# Fitting a minibinder to NADH-quinone oxidoreductase subunit C

How does a small protein cover a surface that is oily in some places and polar in others? Burying leucines and aromatic rings is generally favorable, but any charge or backbone group that loses its water needs a new partner. Our target, archaeal NADH-quinone oxidoreductase subunit C, presents this mixture across its strands, helices and loops.

Here is the target: MKLDELKNKFGDKIEVSEDKFGEKWVRVPVDSLVDLLAFLKEQGFDHLSTITGVDTGEEILLMYHLVKFDDKGSDSVNVATKVNRDDSLASSILEVYPSALVYEREVYDLLGVKFEGHKGLKRILLPDDLPEGYHPLRKDFDPKKFEAV

And here is our starting minibinder, 71 residues long: GDKLEAEKTEKESEKDGITTEEILVRRKWKGYYYVFYQRLDYEDGKLIGVENRYYNSETKKFRYNKVNIDR

Folding the sequences together gives this model.
Amino acid sequence: MKLDELKNKFGDKIEVSEDKFGEKWVRVPVDSLVDLLAFLKEQGFDHLSTITGVDTGEEILLMYHLVKFDDKGSDSVNVATKVNRDDSLASSILEVYPSALVYEREVYDLLGVKFEGHKGLKRILLPDDLPEGYHPLRKDFDPKKFEAV
Amino acid sequence: GDKLEAEKTEKESEKDGITTEEILVRRKWKGYYYVFYQRLDYEDGKLIGVENRYYNSETKKFRYNKVNIDR
């Protein structure tokens, strides 16, 4: 059982669960995210489907959606971490999942999360010449603050 | 004209114990338009679902994903 191996390795640092839809979840502090993802990669979760970011108003939740393919189908796990809204910083996971390049840029673009170790982090969904701080999915986003006079 | 009529729209609704927040941001910029939609579903104050739709008319990039979350 893959969740049992996670608990054995990471112990009290993580919470593991299965949601009411049968999806497996692991909650991890941001400081342990890269180590957890590296372990999952070693366990055969080679595919990062996407990264989802949500500004809840109290924190920014980051969710990493991982898939392991085998001869009979697929197995998935979702890894969730949280960062502060005022200093939204996570370590880049590019060294583990190179495909994260595009997804980290999307999260930066929409929510303003910075990814330490992601060299050349820049917008991918919004034009490059929009003002700094233009992150439309943040709860405090006000488009009127960016109108020219 | 070129003005965006509503650059940010927020809507909250409730059905069967589920509170849904929907955020829609539309922007025109230098002849192109951009749409960002996020739907958040909450049950008992806990996030249980996220749906995202993004469109950039300049690059023709479209993103869709839906996530169901425990609790």

Every structure and binding outcome we discuss comes from computer prediction of the complex, with nothing measured. In each round, a script edits the best design so far, which we call the reference.

## Round 1: proline in place of Ile23, tyrosine in place of Lys30

For this binder, proline in place of Ile23 with tyrosine in place of Lys30 is predicted to hinder binding. Ile23 only grazes the target, while Lys30 forms a salt bridge with target Asp129. Neither replacement holds a lasting contact. Proline lacks a backbone NH and may disturb the binder's second strand, but we cannot separate that from the other edit. The start remains our reference.

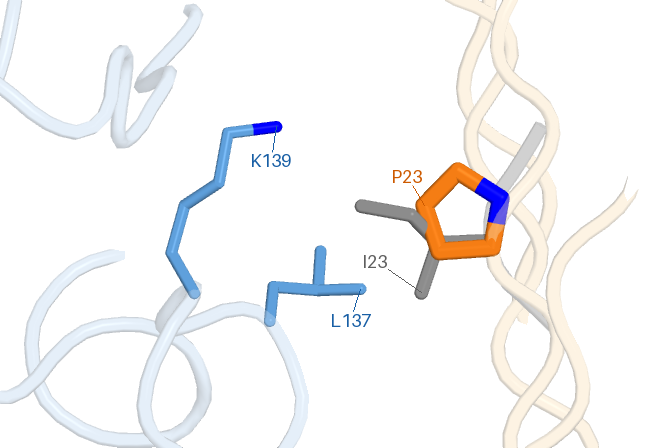
Proline (orange) in place of Ile23 (gray), with target Leu137 and Lys139 (blue). The close-ups each come from a single predicted structure, whose polar contacts are dashed; the description keeps to bonds found in a majority of the models.

## Round 2: methionine in place of Val25, leucine in place of Val67

The variant with methionine in place of Val25 and leucine in place of Val67 is modelled as a severely compromised binder. On the target, the methionine trades Pro136 for Pro143, and the leucine trades Thr52 for Met63. Binder Gln38 also loses a hydrogen bond. Perhaps the longer side chains shift how the sheet sits. We keep both valines.

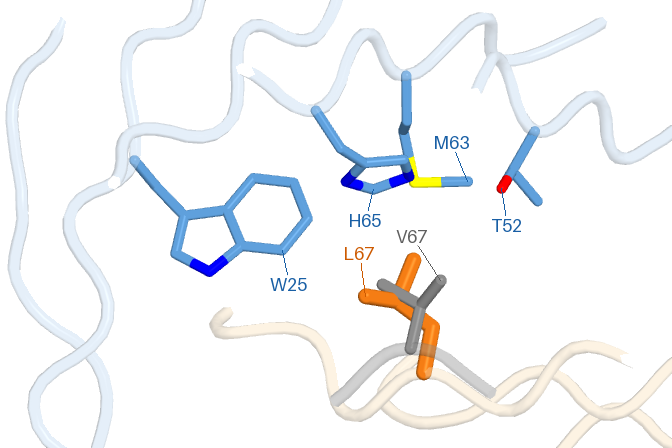
Leucine in place of Val67, with target Trp25, Thr52, Met63 and His65.

## Round 3: histidine in place of Lys30

Histidine in place of Lys30, in a binder loop, has a neutral influence on predicted binding. The salt bridge to target Asp129 disappears, as does the hydrogen bond from binder Trp29 to that aspartate. Both seem dispensable, possibly because water serves the aspartate about as well. The reference stands.

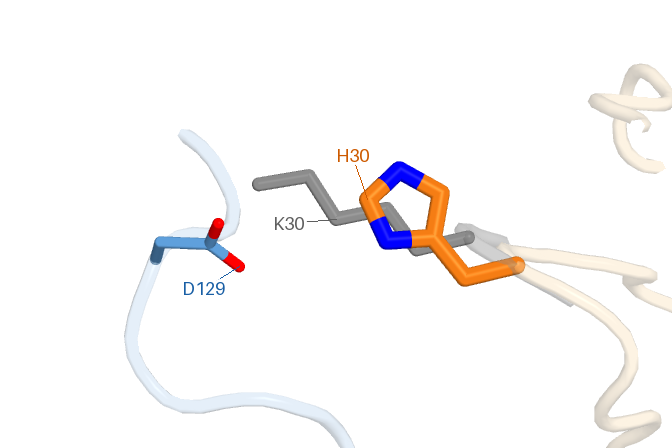
Histidine in place of Lys30, with target Asp129.

## Round 4: proline in place of Asp70

Proline in place of Asp70 helps predicted binding. The aspartate, in the binder's tail, hydrogen-bonds to target Ser17 and lies against target Asp19. Proline rests against the target's Ser17, Glu18, Asp19 and Trp25, and its backbone hydrogen-bonds to target Arg27. It plausibly relieves repulsion from an acidic strand while steadying the tail. This becomes the reference.

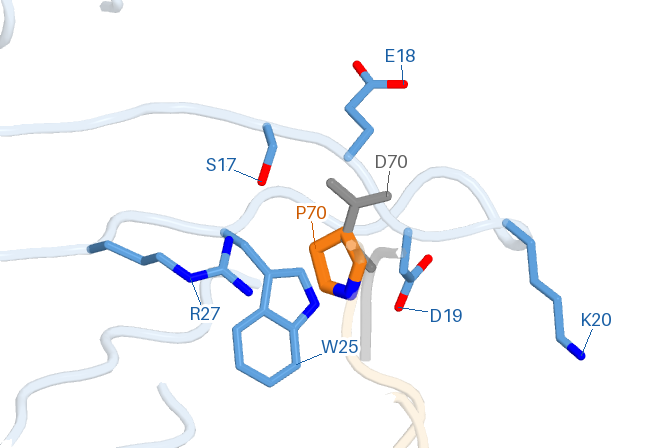
Proline in place of Asp70, with target Ser17, Glu18, Asp19, Trp25 and Arg27.

## Round 5: isoleucine in place of Leu40

With isoleucine in place of Leu40, the design behaves as a poorer binder in the model. Either isomer reaches target Val54 from the third strand, but binder Leu47 now loses its own contact with that valine. Branching closer to the backbone may upset their shared packing. Leucine stays.

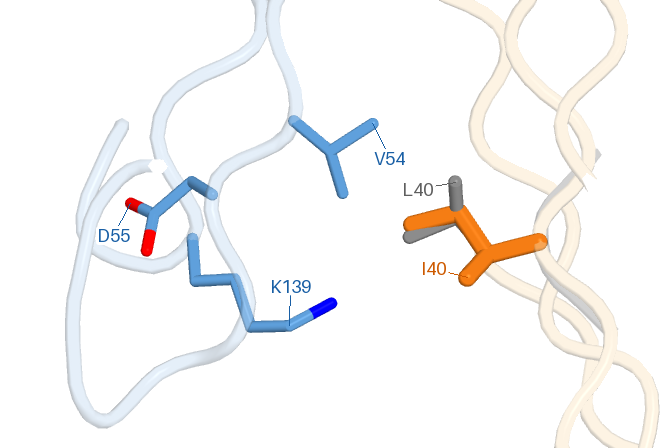
Isoleucine in place of Leu40, with target Val54, Asp55 and Lys139.

## Round 6: alanine in place of Val67

Alanine in place of Val67, on the fifth strand, leaves computed binding about the same. It keeps target Trp25 and gives up target His65, while binder Val50 picks up target Thr52. The position apparently tolerates a smaller nonpolar group, though we carry valine forward.

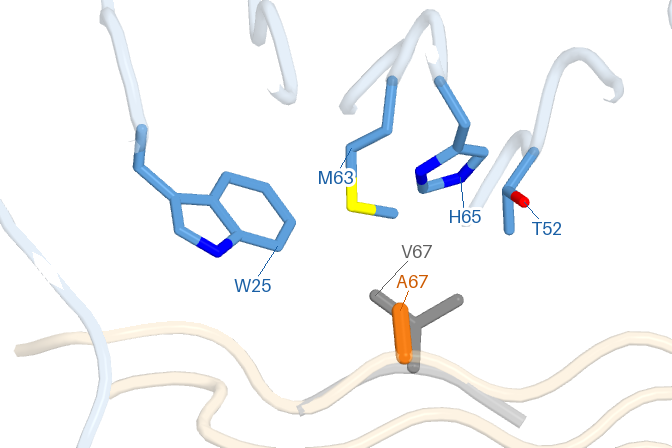
Alanine in place of Val67, with target Trp25, Thr52, Met63 and His65.

## Round 7: glutamate in place of Pro70

For this binder, glutamate in place of Pro70 is expected to hinder binding. On the target, the hydrogen bond to Arg27 and the contact with Asp19 survive, but Ser17, Glu18 and Trp25 slip from this residue's reach. So the hydrogen bond alone seems not to explain proline's advantage. Shape and lack of charge probably matter, and proline stays.

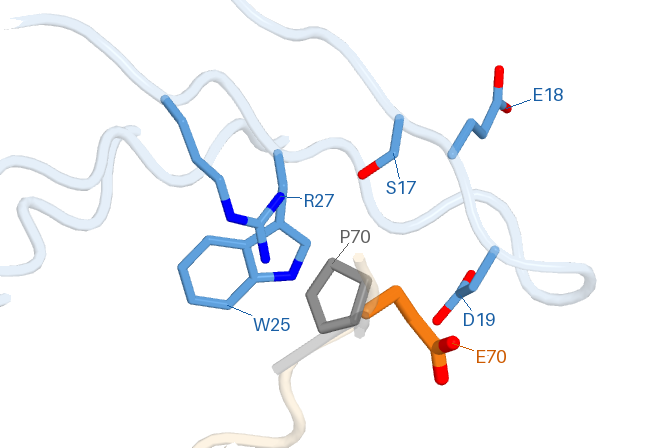
Glutamate in place of Pro70, with target Ser17, Glu18, Asp19, Trp25 and Arg27.

## Round 8: valine in place of Tyr54, aspartate in place of Asn68

The variant with valine in place of Tyr54 and aspartate in place of Asn68 is predicted to be a weaker binder. Valine meets target Leu125, which tyrosine only brushes in this reference, and aspartate keeps asparagine's contact with target Phe21. These contacts do not explain the decline, though another acid near the target's acidic strand could contribute. We drop both edits.

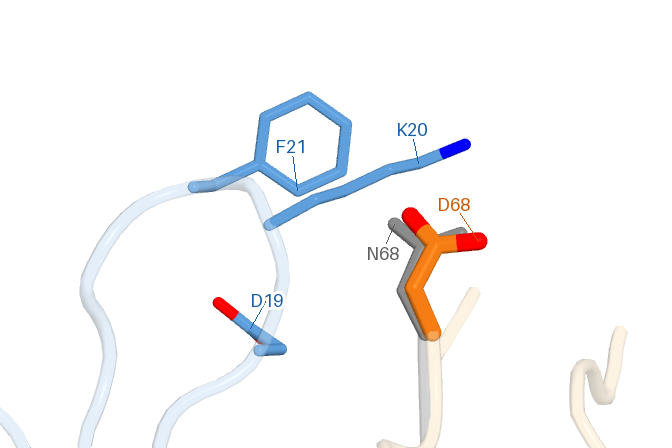
Aspartate in place of Asn68, with target Asp19, Lys20 and Phe21.

## Round 9: threonine in place of Ile69

Threonine in place of Ile69, on the fifth strand, disfavors modelled binding. Both residues touch target Trp25 and Met63, but threonine offers those oily partners less carbon and a hydroxyl. Next door, binder Pro70 loses target Ser17 and Glu18. The patch appears to prefer isoleucine, which we retain.

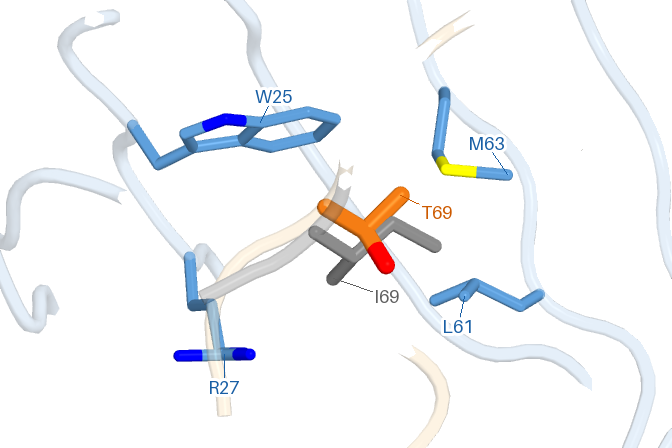
Threonine in place of Ile69, with target Trp25, Arg27, Leu61 and Met63.

## Round 10: methionine in place of Val50, tryptophan in place of Pro70

Methionine in place of Val50 with tryptophan in place of Pro70 greatly hinders predicted binding. In the reference, the valine meets target Val54 and the proline nestles by target Trp25. The variant cannot be placed reliably on the target, so we have no new contacts to read, and crowding is only a guess. Neither edit survives.

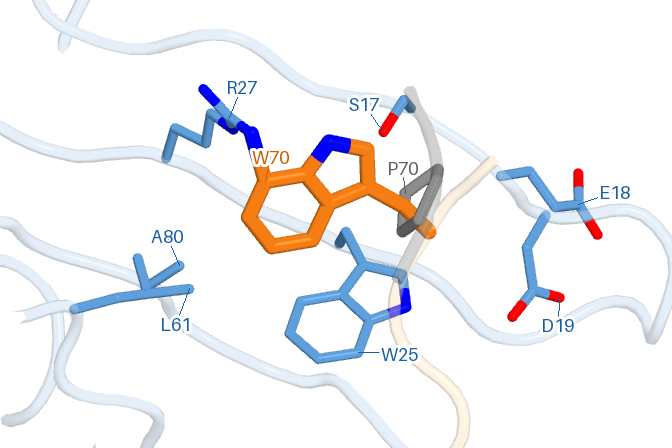
Tryptophan in place of Pro70, with target Ser17, Glu18, Asp19, Trp25 and Arg27.

## Round 11: methionine in place of Trp29, tyrosine in place of Pro70

With methionine in place of Trp29 and tyrosine in place of Pro70, the computed result is a much poorer binder. Methionine loses tryptophan's contact with target Pro127. Tyrosine touches and hydrogen-bonds to target Arg27 but abandons proline's other partners. Lost packing at either end of the interface could be responsible, and we keep the reference.

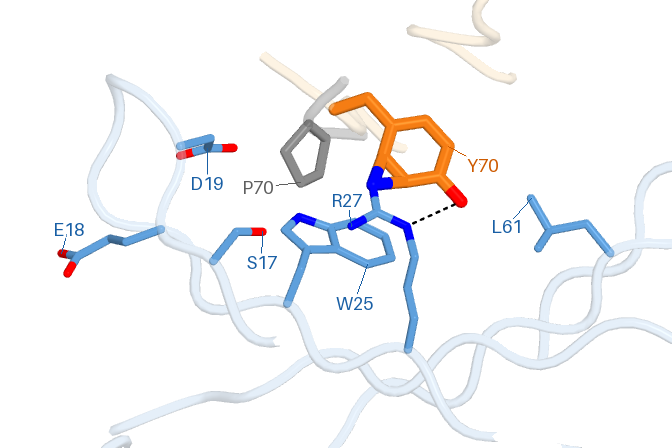
Tyrosine in place of Pro70, with target Ser17, Glu18, Asp19, Trp25 and Arg27.

## Round 12: lysine in place of Ile23, tryptophan in place of Tyr42

Lysine in place of Ile23, together with tryptophan in place of Tyr42, is predicted to favor binding. Both old strand residues scarcely reach the target. Now the lysine hydrogen-bonds to the backbone of target Pro136 and Arg138, and the tryptophan leans on target Thr56. A long side chain ending in an amine suits a loop's carbonyls, and a broader ring can close a gap, so either may contribute. Both enter the reference.

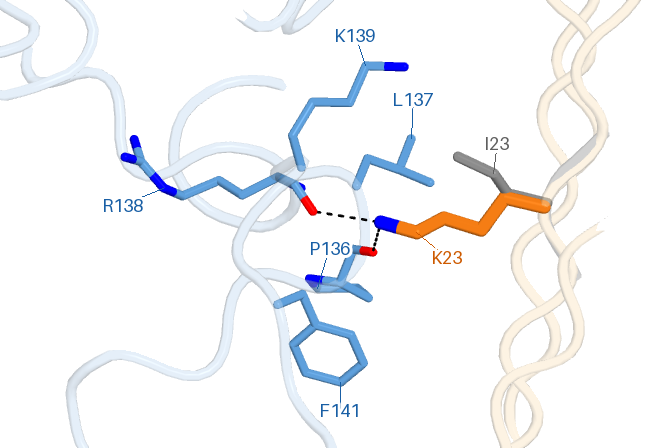
Lysine in place of Ile23, with target Pro136, Leu137, Arg138 and Lys139.

## Round 13: tryptophan in place of both Val25 and Phe36

For this binder, tryptophan in place of both Val25 and Phe36 hinders modelled binding. On the target, the first adds Leu126 and Tyr134, while the second gains Leu137 but loses Leu126 and Pro136. Binder Tyr34 and Tyr54 both lose packing, suggesting that the big rings displace their neighbors. We discard the pair.

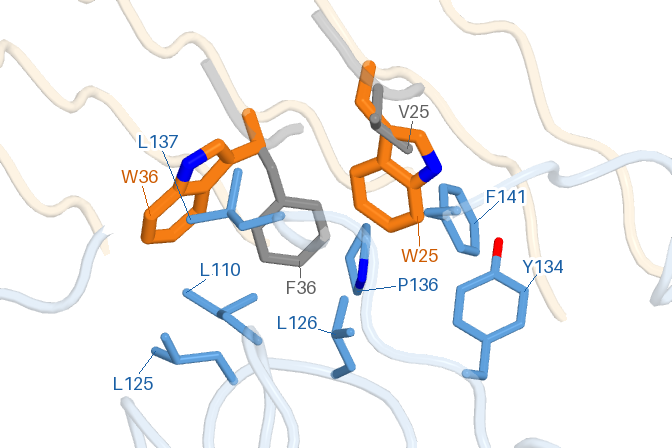
Tryptophans in place of Val25 and Phe36, with target Leu110, Leu126, Tyr134, Pro136 and Leu137.

## Round 14: threonine in place of Leu47, aspartate in place of Asn65

The variant with threonine in place of Leu47 and aspartate in place of Asn65 is expected to be a far weaker binder. Threonine hardly reaches leucine's partner, target Val54. Aspartate stays against target Thr52 but loses asparagine's hydrogen bond, and binder Ile69 lets go of target Trp25. We may be paying both for lost nonpolar contact and for burying an unpaired charge. The reference holds.

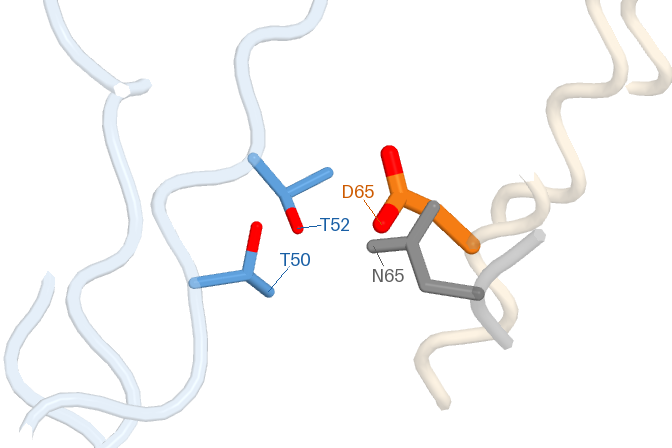
Aspartate in place of Asn65, with target Thr50 and Thr52.

## Round 15: glutamate in place of Arg27, aspartate in place of Asn56

Glutamate in place of the binder's Arg27, with aspartate in place of Asn56, has a neutral predicted influence. Glutamate touches and hydrogen-bonds to target Tyr134 just as arginine does, so positive charge seems unnecessary there. Aspartate loses asparagine's hydrogen bond to the backbone of target Leu125, while binder Leu4 and Ala6 gain contacts that may compensate. Neither edit is adopted.

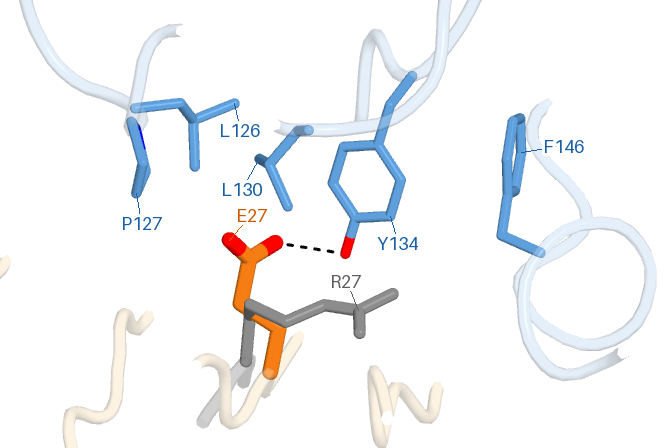
Glutamate in place of binder Arg27, with target Leu126, Leu130 and Tyr134.

## Round 16: tryptophan in place of Asn56, threonine in place of Val67

Tryptophan in place of Asn56 with threonine in place of Val67 hinders computed binding. Tryptophan forfeits the hydrogen bond to target Leu125, and threonine keeps target Trp25 and His65 but loses target Thr52. The previous variant tolerates losing that same bond, so the ring's bulk or threonine's polarity may matter more. We keep neither.

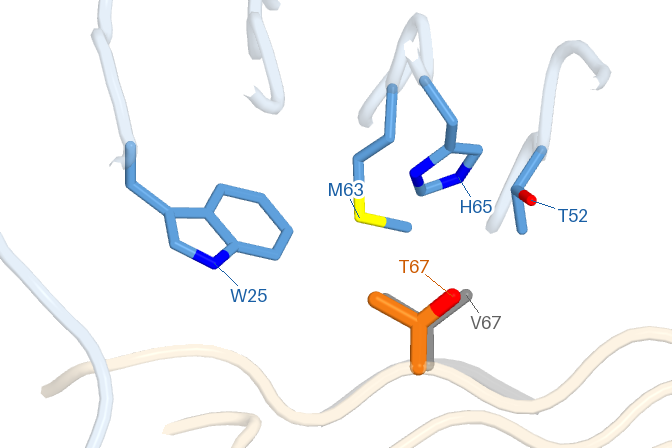
Threonine in place of Val67, with target Trp25, Thr52, Met63 and His65.

## Round 17: isoleucine in place of both Arg27 and Phe36

The variant with isoleucine in place of both Arg27 and Phe36 is modelled as an improved binder. The first gives up a hydrogen bond to target Tyr134 but still touches it and adds target Leu126. The second keeps the target's Leu110, Leu125, Leu126 and Pro136 and adds Leu137. Isoleucine suits strands and plausibly meshes well with this leucine-rich patch. The credit belongs to the pair, which joins the reference.

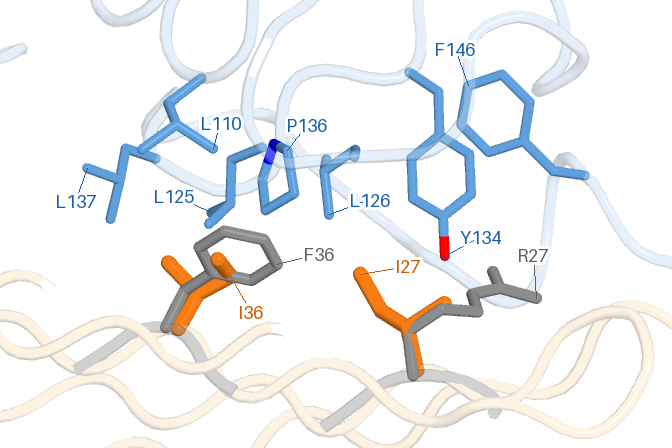
Isoleucines in place of binder Arg27 and Phe36, with target Leu110, Leu125, Leu126, Tyr134 and Leu137.

## Round 18: phenylalanine in place of Leu4

Phenylalanine in place of Leu4, in the binder's opening loop, makes little difference to predicted binding. On the target, it keeps Leu130 and Tyr134 and exchanges Pro131 for Phe146, Glu147 and Ala148. Binder Ile27 and Trp29 lose some packing, however, so gains and losses may cancel. Leucine stays.

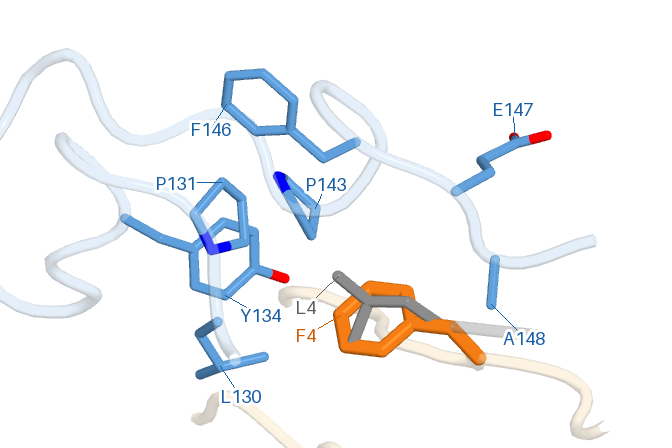
Phenylalanine in place of Leu4, with target Leu130, Pro131, Tyr134 and Phe146.

## Round 19: phenylalanine in place of Lys23, tyrosine in place of Leu47

For this binder, phenylalanine in place of Lys23 with tyrosine in place of Leu47 is predicted to hinder binding. Tyrosine keeps target Val54 and adds target Leu61 and Met63. But phenylalanine finds no stable partner, lysine's hydrogen bonds vanish, and binder Glu21 loses its salt bridge to target Lys139. The extra packing apparently cannot cover those losses, and the reference stands.

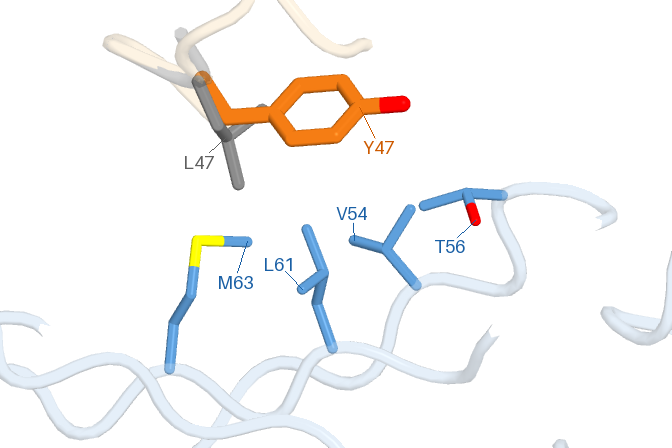
Tyrosine in place of Leu47, with the old binder overlaid on the new pose beside target Val54, Thr56, Leu61 and Met63.

## What this target wants from a binder

The best design comes from round 17 and is predicted to bind far better than the start, with a confidently modelled interface. It carries forward Lys23, Ile27, Ile36, Trp42 and Pro70.

Here is its sequence: GDKLEAEKTEKESEKDGITTEEKLVRIKWKGYYYVIYQRLDWEDGKLIGVENRYYNSETKKFRYNKVNIPR

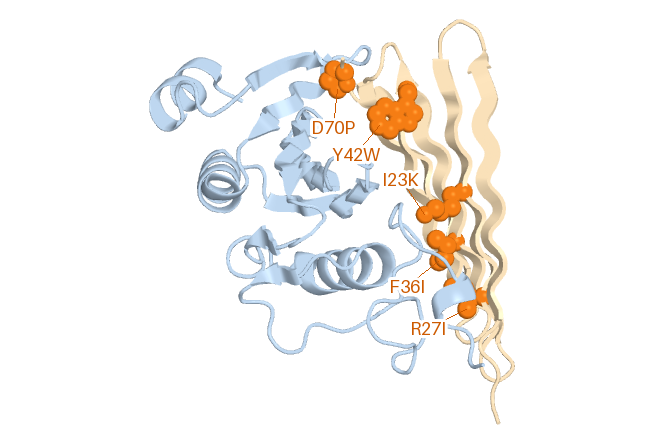
The final complex, with the target pale blue, the binder pale orange and side chains that differ from the start as orange spheres.

The predictions favor moderately sized nonpolar side chains over two target patches. Binder Val25, Ile27 and Ile36 cover the one around target Leu126 and Pro136. Binder Leu40, Leu47, Val50, Val67 and Ile69 cover the other, from target Val54 to Trp25, with binder Trp42 at its edge. Beside the target's acidic strand, proline at binder position 70 is preferred to either acidic residue.

They also favor polar groups with definite partners: binder Lys23 reaching the backbone of target Pro136 and Arg138, and binder Asn65 meeting target Thr52, though the evidence for both comes from paired edits. Binder Glu21 and Arg63 form salt bridges that are never tested directly, while the one from Lys30 appears optional.

Finally, the predictions argue against threonine at binder position 69 and isoleucine at 40 and, less certainly, against extra bulk at 25, 36 and 70 or acids at 65 and 68. On this target, a new contact seems most useful when the neighboring residues can keep theirs.